The binder, an antibody Fv, covers a stretch of β-sheet and the neighboring helix on dodecin from the Terrabacteria group. All structures here are computed, and changes in binding reflect how a model judges each variant's interface, not measurement.

Target sequence: MHVKVIELVGSSSSNWKDAVQAAVTEASKEIPNISGVEVLNLTANVKNGKITEFKANVKIAYTDHPADI

Starting design: VH: EVQLVESGAEVKKPGASVKVSCKASGYPFRLSAMHWVRQAPGQRLEWMGWINNRSGSTKYSQKFQDRVTITRDTSASTAYMELSSLRSEDTAIYYCARDQLVYSVSSSPRFAGRLDYWGQGTLVTVSS VL: QSALTQPASVSGSPGQSITISCTGTSSDIGGYNSVSWFQQHPGKAPKLMLYDVSTRASGVSSRFSGSKSGNTASLTISGLQAEDEADYYCSSATDDGKLVFGGGTKLTVL

Computed backbone of the complex, before any changes:
Amino acid sequence: MHVKVIELVGSSSSNWKDAVQAAVTEASKEIPNISGVEVLNLTANVKNGKITEFKANVKIAYTDHPADI
Amino acid sequence: EVQLVESGAEVKKPGASVKVSCKASGYPFRLSAMHWVRQAPGQRLEWMGWINNRSGSTKYSQKFQDRVTITRDTSASTAYMELSSLRSEDTAIYYCARDQLVYSVSSSPRFAGRLDYWGQGTLVTVSS
Amino acid sequence: QSALTQPASVSGSPGQSITISCTGTSSDIGGYNSVSWFQQHPGKAPKLMLYDVSTRASGVSSRFSGSKSGNTASLTISGLQAEDEADYYCSSATDDGKLVFGGGTKLTVL
């Protein structure tokens, strides 16, 4: 078996770490064997000079078969 | 190797319906969104609606909401767009376009707005 | 529901820079950094060039750049080449959870 990847976007009102965590957490509800995350880029929505949303584009690594290492 | 392959061209009479399929491969379909976008000959792109492939939740353009239905079959990795009560002005190329979902702890997932991979387009011709 | 406003056409000579504008409202471009730009050659599906205002899609030349100020997003193409001749569309997310496209801009080189 082999490792697969998917690109996801996470967001948070607080910071980019929490944005990354949101993507991993939500993906883990559908993918049982997440092995890693790569941050591709970090962006933010800005309105009236204030950051309103932190966004993280991530690649999440996983396997289809829990027994594969 | 992400691919979106749409069903073949259709010729329809006014008043009929059409259902276009979009089969996805090369990525986890359930963790993504699909948009439907059409383009009449020589005209601009028109957004029709989107589906969250995980939940099946949809949202439609106000222009099409009375006539369009977007669905998916997760076991087949396929999204569908059905447009009813066809008119000659519905003659267009219909595209599916993949999008990513934006995950947040505080709200339902929404689309990211990237539309990074597109199907080849399905020509639907409506003529009397 | 309102389309984003783009110029109908722009032109430039090889090697020059051009900018295509995309103007909306506070309910779309002004409120969101979910702005994308698409290139479409005749007979082909649109191709994503930029997303999130300024992030280049994979494999897209650094000659393409994007920015936003207020309710207006901009696509800049530097070092213009013949292959850049195409239609260009912008898009944005909206307050009501929908997507809106601009009307499109025909870029003519030379």

Numbering is sequential along each chain. Binder residues are marked heavy or light; unmarked residues belong to the target.

## Design 1

Heavy Q100L + Y103F alters CDR-H3, where the glutamine lies against target E7 and V9, and the tyrosine touches L8 and E26 while pairing its backbone with V9 and S11. The predicted binding verdict is strongly favorable, and both substitutions carry forward. The leucine keeps the same neighbors; the phenylalanine keeps the backbone pairing and E26 contact. Leucine plausibly suits nonpolar V9 better than an amide does, though the substitutions are not separated here.

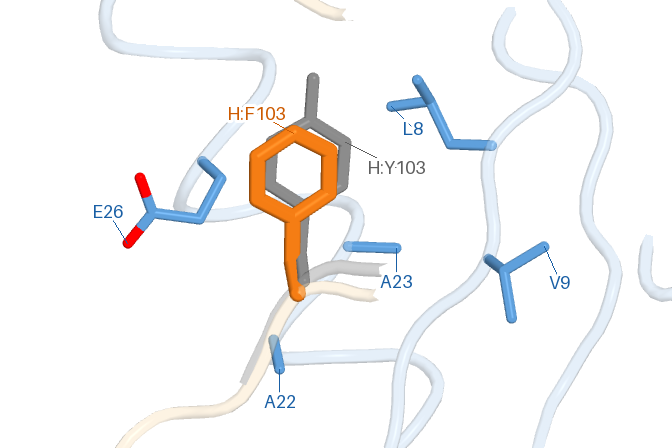
Heavy Y103F near target L8, V9 and E26, with the old side chain gray, the new one orange and target residues blue. Dashes in these pictures mark polar contacts in a single prediction; a bond that most other predictions lack is treated as absent in the text.

## Design 2

Heavy N52S + F103Y replaces an asparagine without stable target contacts and the phenylalanine beside E26. The variant is classed as neutral for predicted affinity and is not kept. The serine makes no lasting contact, while the tyrosine touches L8 and preserves the pairing. Either ring seems acceptable, pointing tentatively to heavy Q100L for the earlier gain.

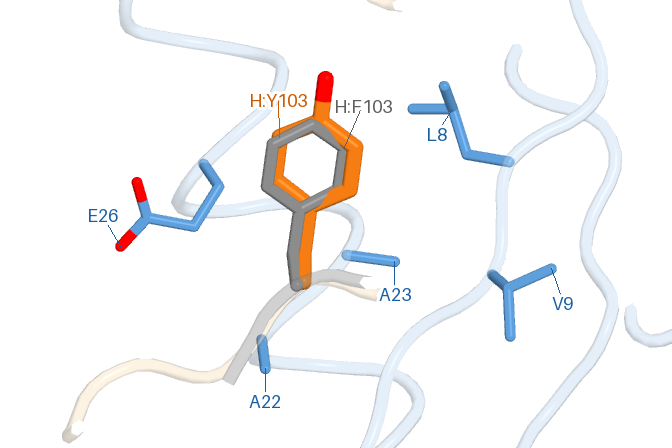
Heavy F103Y near target L8, V9 and E26.

## Design 3

Heavy S104R + light Y32F changes a serine grazing S11 and A22 and a tyrosine grazing N45 and K47. Predicted binding is level with the best design so far, which stands. The arginine remains peripheral, and the phenylalanine rests against N45, V46 and K47 without evident benefit.

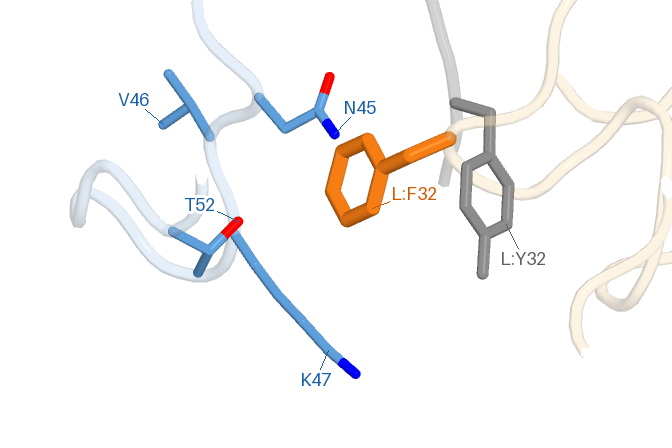
Light Y32F near target N45, V46 and K47.

## Design 4

Heavy P28I + light T55I replaces a CDR-H1 proline on I6 and a CDR-L2 threonine just reaching N41. The computed verdict is favorable, and both carry forward. Heavy I28 spans I6 and I31, and light I55 settles against N41. Either or both may help by burying more nonpolar surface.

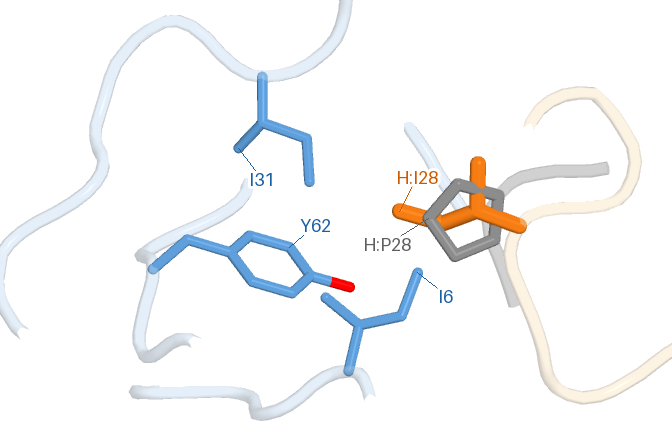
Heavy P28I near target I6, I31 and Y62.

## Design 5

Heavy R30L + heavy L100A + light G30D changes an arginine salt-bridged to E30, the leucine on E7 and V9, and a glycine skimming V46. The predicted classification is affinity-reducing, so the set is dropped. The salt bridge disappears, the alanine scarcely reaches V9, and the aspartate stays marginal. Losing both charge pairing and packing probably accounts for this.

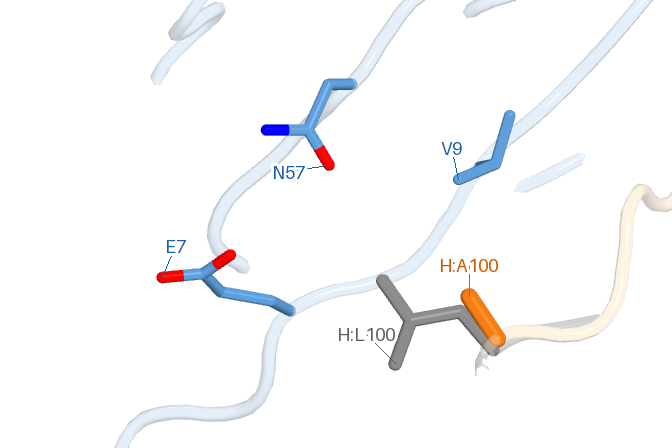
Heavy L100A near target E7, V9 and N57.

## Design 6

Heavy L100G + heavy V102P + light Y32F replaces two side chains resting on V9 and a tyrosine against N45. Predicted binding falls far below the best design so far, and the variant is discarded. The model cannot place this binder reliably, so its contacts are unknown. Glycine removes packing, and proline may distort the backbone beside the strand pairing.

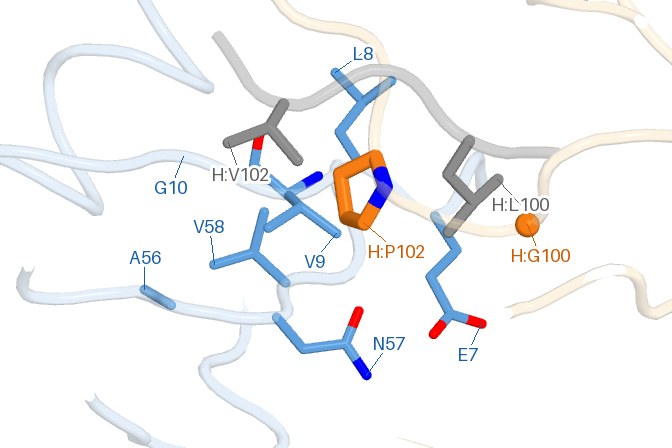
Heavy V102P and L100G, laid onto the earlier design's pose, near target E7, V9 and G10.

## Design 7

Heavy L101F + light S26R changes residues that only brush V9 and K47, respectively. The modelled verdict is unfavorable, and neither is kept. The phenylalanine gains backbone hydrogen bonding with V9, and the arginine finds no partner. Light S34 loses its bond to K55 and light I55 its hold on N41, suggesting an indirect cost.

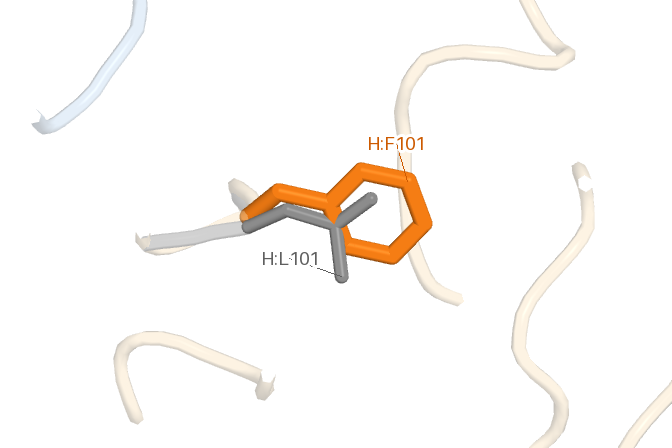
Heavy L101F, with no target residue close enough to draw.

## Design 8

Heavy V105D + R110S + A112N replaces a valine on A22, an arginine bridging to E53 but close to positive K55, and an alanine grazing V9. The predicted classification is affinity-enhancing, and all three carry forward. The aspartate hydrogen-bonds to S12 and pairs its backbone with S11, despite nearby acidic D18. The serine disengages, and the asparagine lies on V9. Extended strand pairing and relief of repulsion from K55 may both contribute.

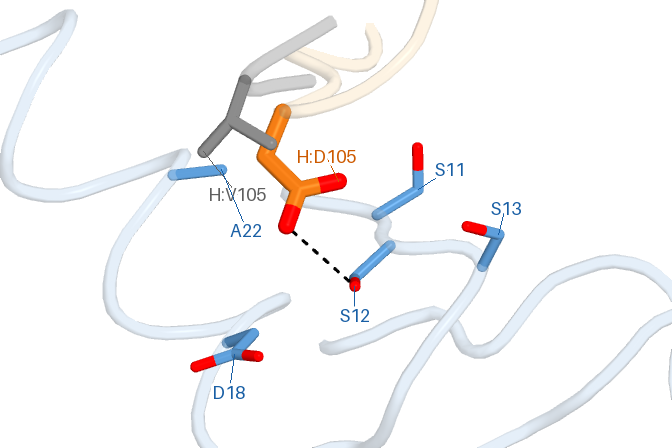
Heavy V105D near target S11, S12, D18 and A22.

## Design 9

Light D52S + I55T changes an aspartate hydrogen-bonded to N57 and the isoleucine on N41. Predicted binding declines against the best design so far, which stays. The serine loses contact, the threonine hardly reaches N41, and light-chain bonds to T43 and K55 vanish. The smaller side chains apparently loosen the hold on the sheet.

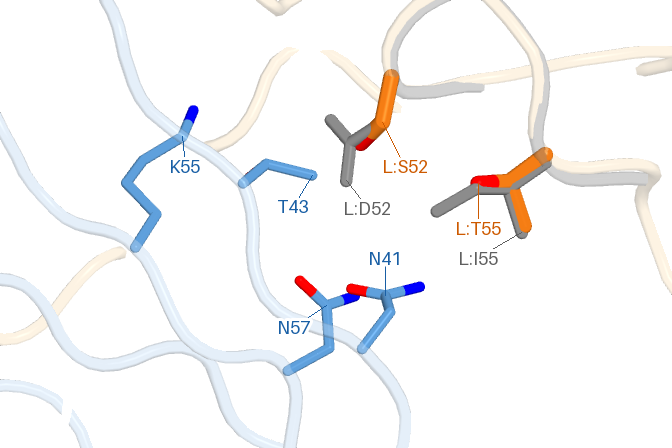
Light D52S and I55T near target N41, T43 and N57.

## Design 10

Heavy F103N + light Y32H + light I55A replaces the ring now on L8 and E26, a tyrosine bonded to K47, and the isoleucine on N41. The computed verdict is strongly unfavorable, and none is kept. The asparagine retains the backbone pairing and adds a bond to V9 but leaves L8; the other two barely engage. Polar bonding seems not to repay the lost packing.

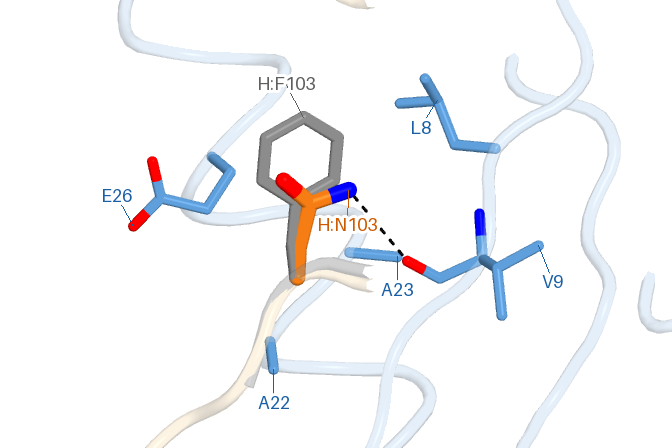
Heavy F103N near target L8, V9 and E26.

## Design 11

Light G31Y + D52L + I55W changes a glycine skirting N45, V46 and K47, the aspartate bonded to N57, and the isoleucine on N41. Classed as lowering predicted affinity, the variant is set aside. The tyrosine touches K47 and bonds to T52, and the tryptophan covers N41, but bonds to N57 and T43 disappear. Added bulk may be a poor exchange for these polar contacts.

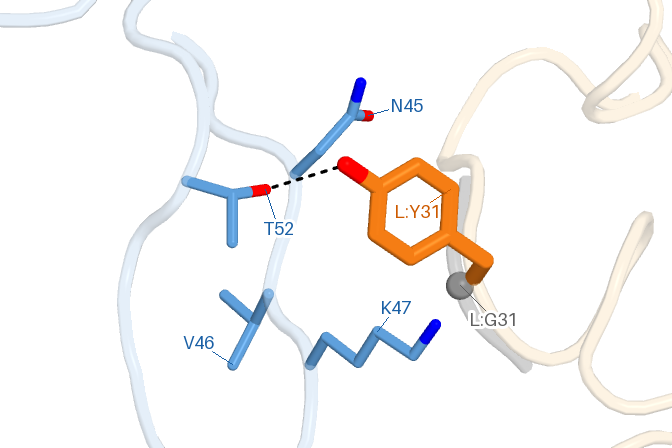
Light G31Y near target K47 and T52.

## Design 12

Heavy R54K + F103S replaces a CDR-H2 arginine bridging to E26 and E30, and the ring on L8 and E26. Predicted binding shows a large loss relative to the best design so far, so both are dropped. The lysine bridges only to E26, and the serine keeps the backbone pairing without reaching L8. Arginine's broader charged group and the ring's bulk may both matter.

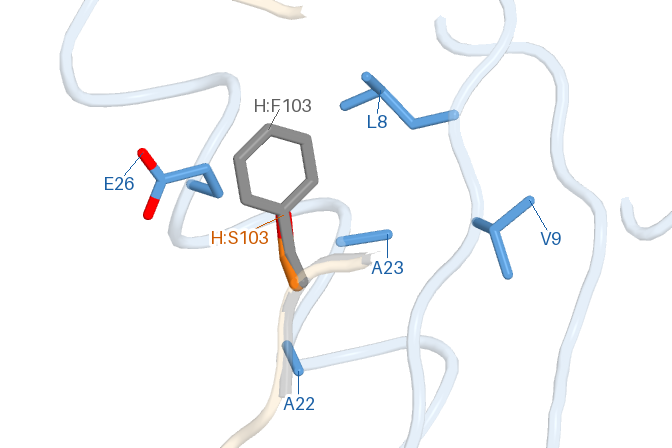
Heavy F103S near target L8, V9 and E26.

## Design 13

Heavy L31M + heavy L101K + light Y51L changes a leucine on E30 and I31, another brushing V9, and a framework tyrosine bordering E7, N41 and N57. The modelled verdict is strongly unfavorable, and none is retained. The methionine touches L8, A27 and E30, the lysine stays marginal, and the new leucine loses contact. These shifts do not explain so large a drop.

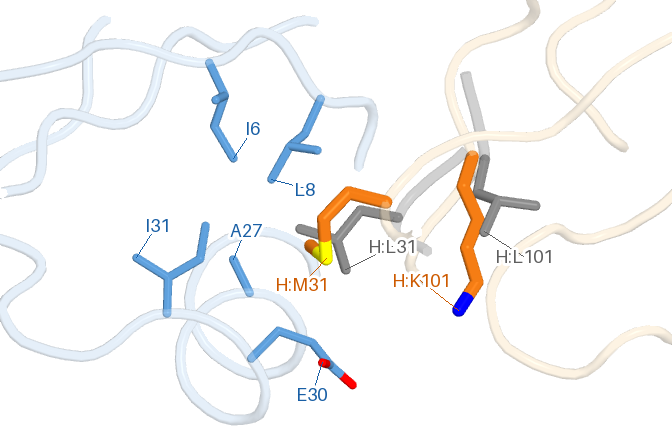
Heavy L31M and L101K, with target L8, A27, E30 and I31.

## Design 14

Heavy L100G + heavy V102Q + light G31S replaces the leucine and valine on V9 and the glycine near V46. The predicted classification is affinity-reducing, and the set is dropped. The glutamine still touches V9 and bonds to S11, E53 and K55, but the new glycine loses contact and the serine remains peripheral. The added bonds apparently cannot offset losing the leucine's packing and the light D52 bond to N57.

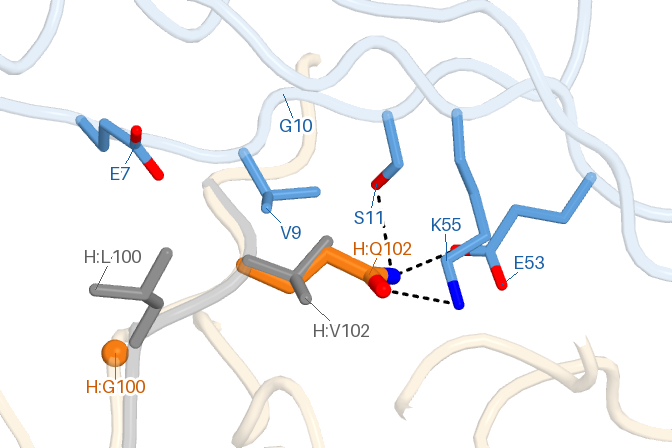
Heavy V102Q and L100G near target V9, S11, E53 and K55.

## Design 15

Heavy L101H + light Y51R changes the leucine brushing V9 and the tyrosine bordering E7, N41 and N57. Predicted binding is far weaker than for the best design so far, and neither is kept. The histidine stays marginal, the arginine bonds to N41, and light D52 releases N57. As in design 13, the original residues may support loop shape, which target contacts would not reveal.

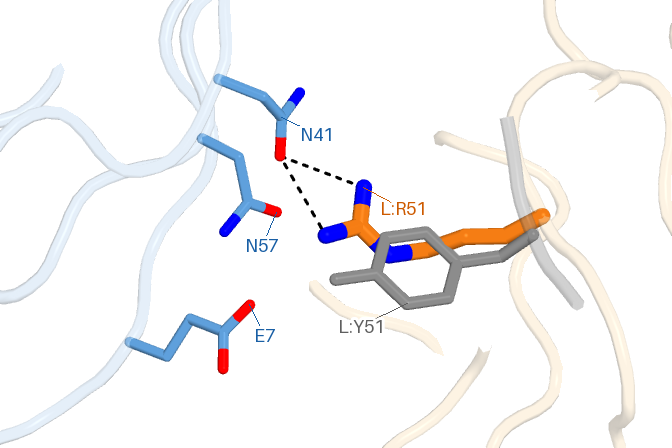
Light Y51R near target E7, N41 and N57.

## Design 16

Heavy F103Y + D105V + N112L replaces the ring on L8 and E26, the aspartate bonded to S11 and S12, and the asparagine on V9. The computed verdict is strongly unfavorable, so all are dropped. The tyrosine and leucine preserve their predecessors' contacts, whereas the valine returns to A22 and forfeits both bonds. That loss is the likeliest cause, though it is not isolated.

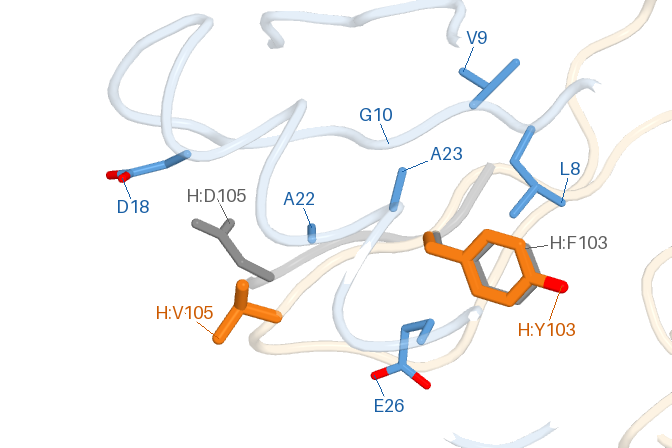
Heavy F103Y and D105V near target L8, D18, A22 and E26.

## Design 17

Heavy I28P + L100Q + F103Y restores starting residues at positions touching I6 and I31, E7 and V9, and L8 and E26. The variant is classed as reducing predicted affinity and is not adopted. The proline loses I31, the glutamine touches V9 and bonds to the E7 backbone, and the tyrosine keeps the ring's contacts. Reduced nonpolar packing at heavy 28 and 100 probably explains the decline.

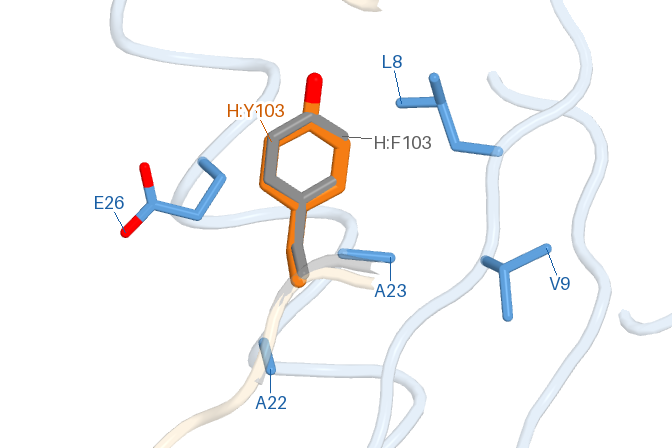
Heavy F103Y near target L8, V9 and E26.

## What the predictions favor

Design 8 is the best overall, with a confidently modelled interface and far better predicted binding than the start. It carries heavy P28I + Q100L + Y103F + V105D + R110S + A112N and light T55I.

Final design: VH: EVQLVESGAEVKKPGASVKVSCKASGYIFRLSAMHWVRQAPGQRLEWMGWINNRSGSTKYSQKFQDRVTITRDTSASTAYMELSSLRSEDTAIYYCARDLLVFSDSSSPSFNGRLDYWGQGTLVTVSS VL: QSALTQPASVSGSPGQSITISCTGTSSDIGGYNSVSWFQQHPGKAPKLMLYDVSIRASGVSSRFSGSKSGNTASLTISGLQAEDEADYYCSSATDDGKLVFGGGTKLTVL

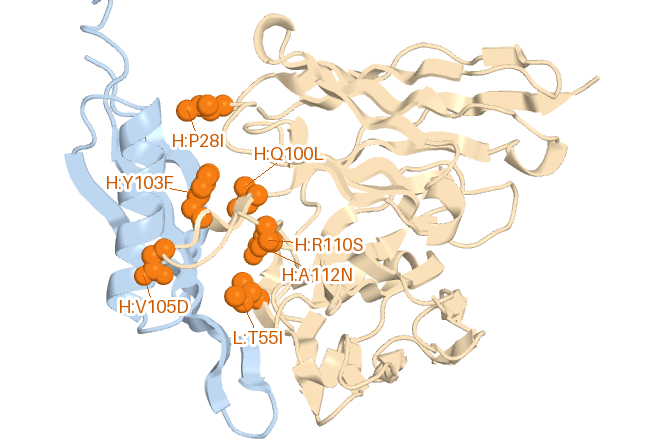
The whole final complex, with the target pale blue, the binder pale orange and side chains differing from the start as orange spheres.

The predictions favor a CDR-H3 that pairs its backbone with target V9 and S11, with leucine at heavy 100 over V9, an aromatic ring at heavy 103 against L8 and E26, and aspartate at heavy 105 bonding to S12. Near the helix, they favor aliphatic heavy 28 and 31 around I6 and I31, and arginines at heavy 30 and 54 facing acidic E26 and E30. The light chain suits the sheet with polar residues at 32, 33, 34 and 52, bonding to K47, T43, K55 and N57, and isoleucine at 55 on N41.

Since substitutions came in groups, individual roles remain inferences. The predictions argue against shrinking heavy 100 or 103, placing proline at heavy 102, replacing heavy L101 or light Y51, and trading established packing for extra hydrogen bonds.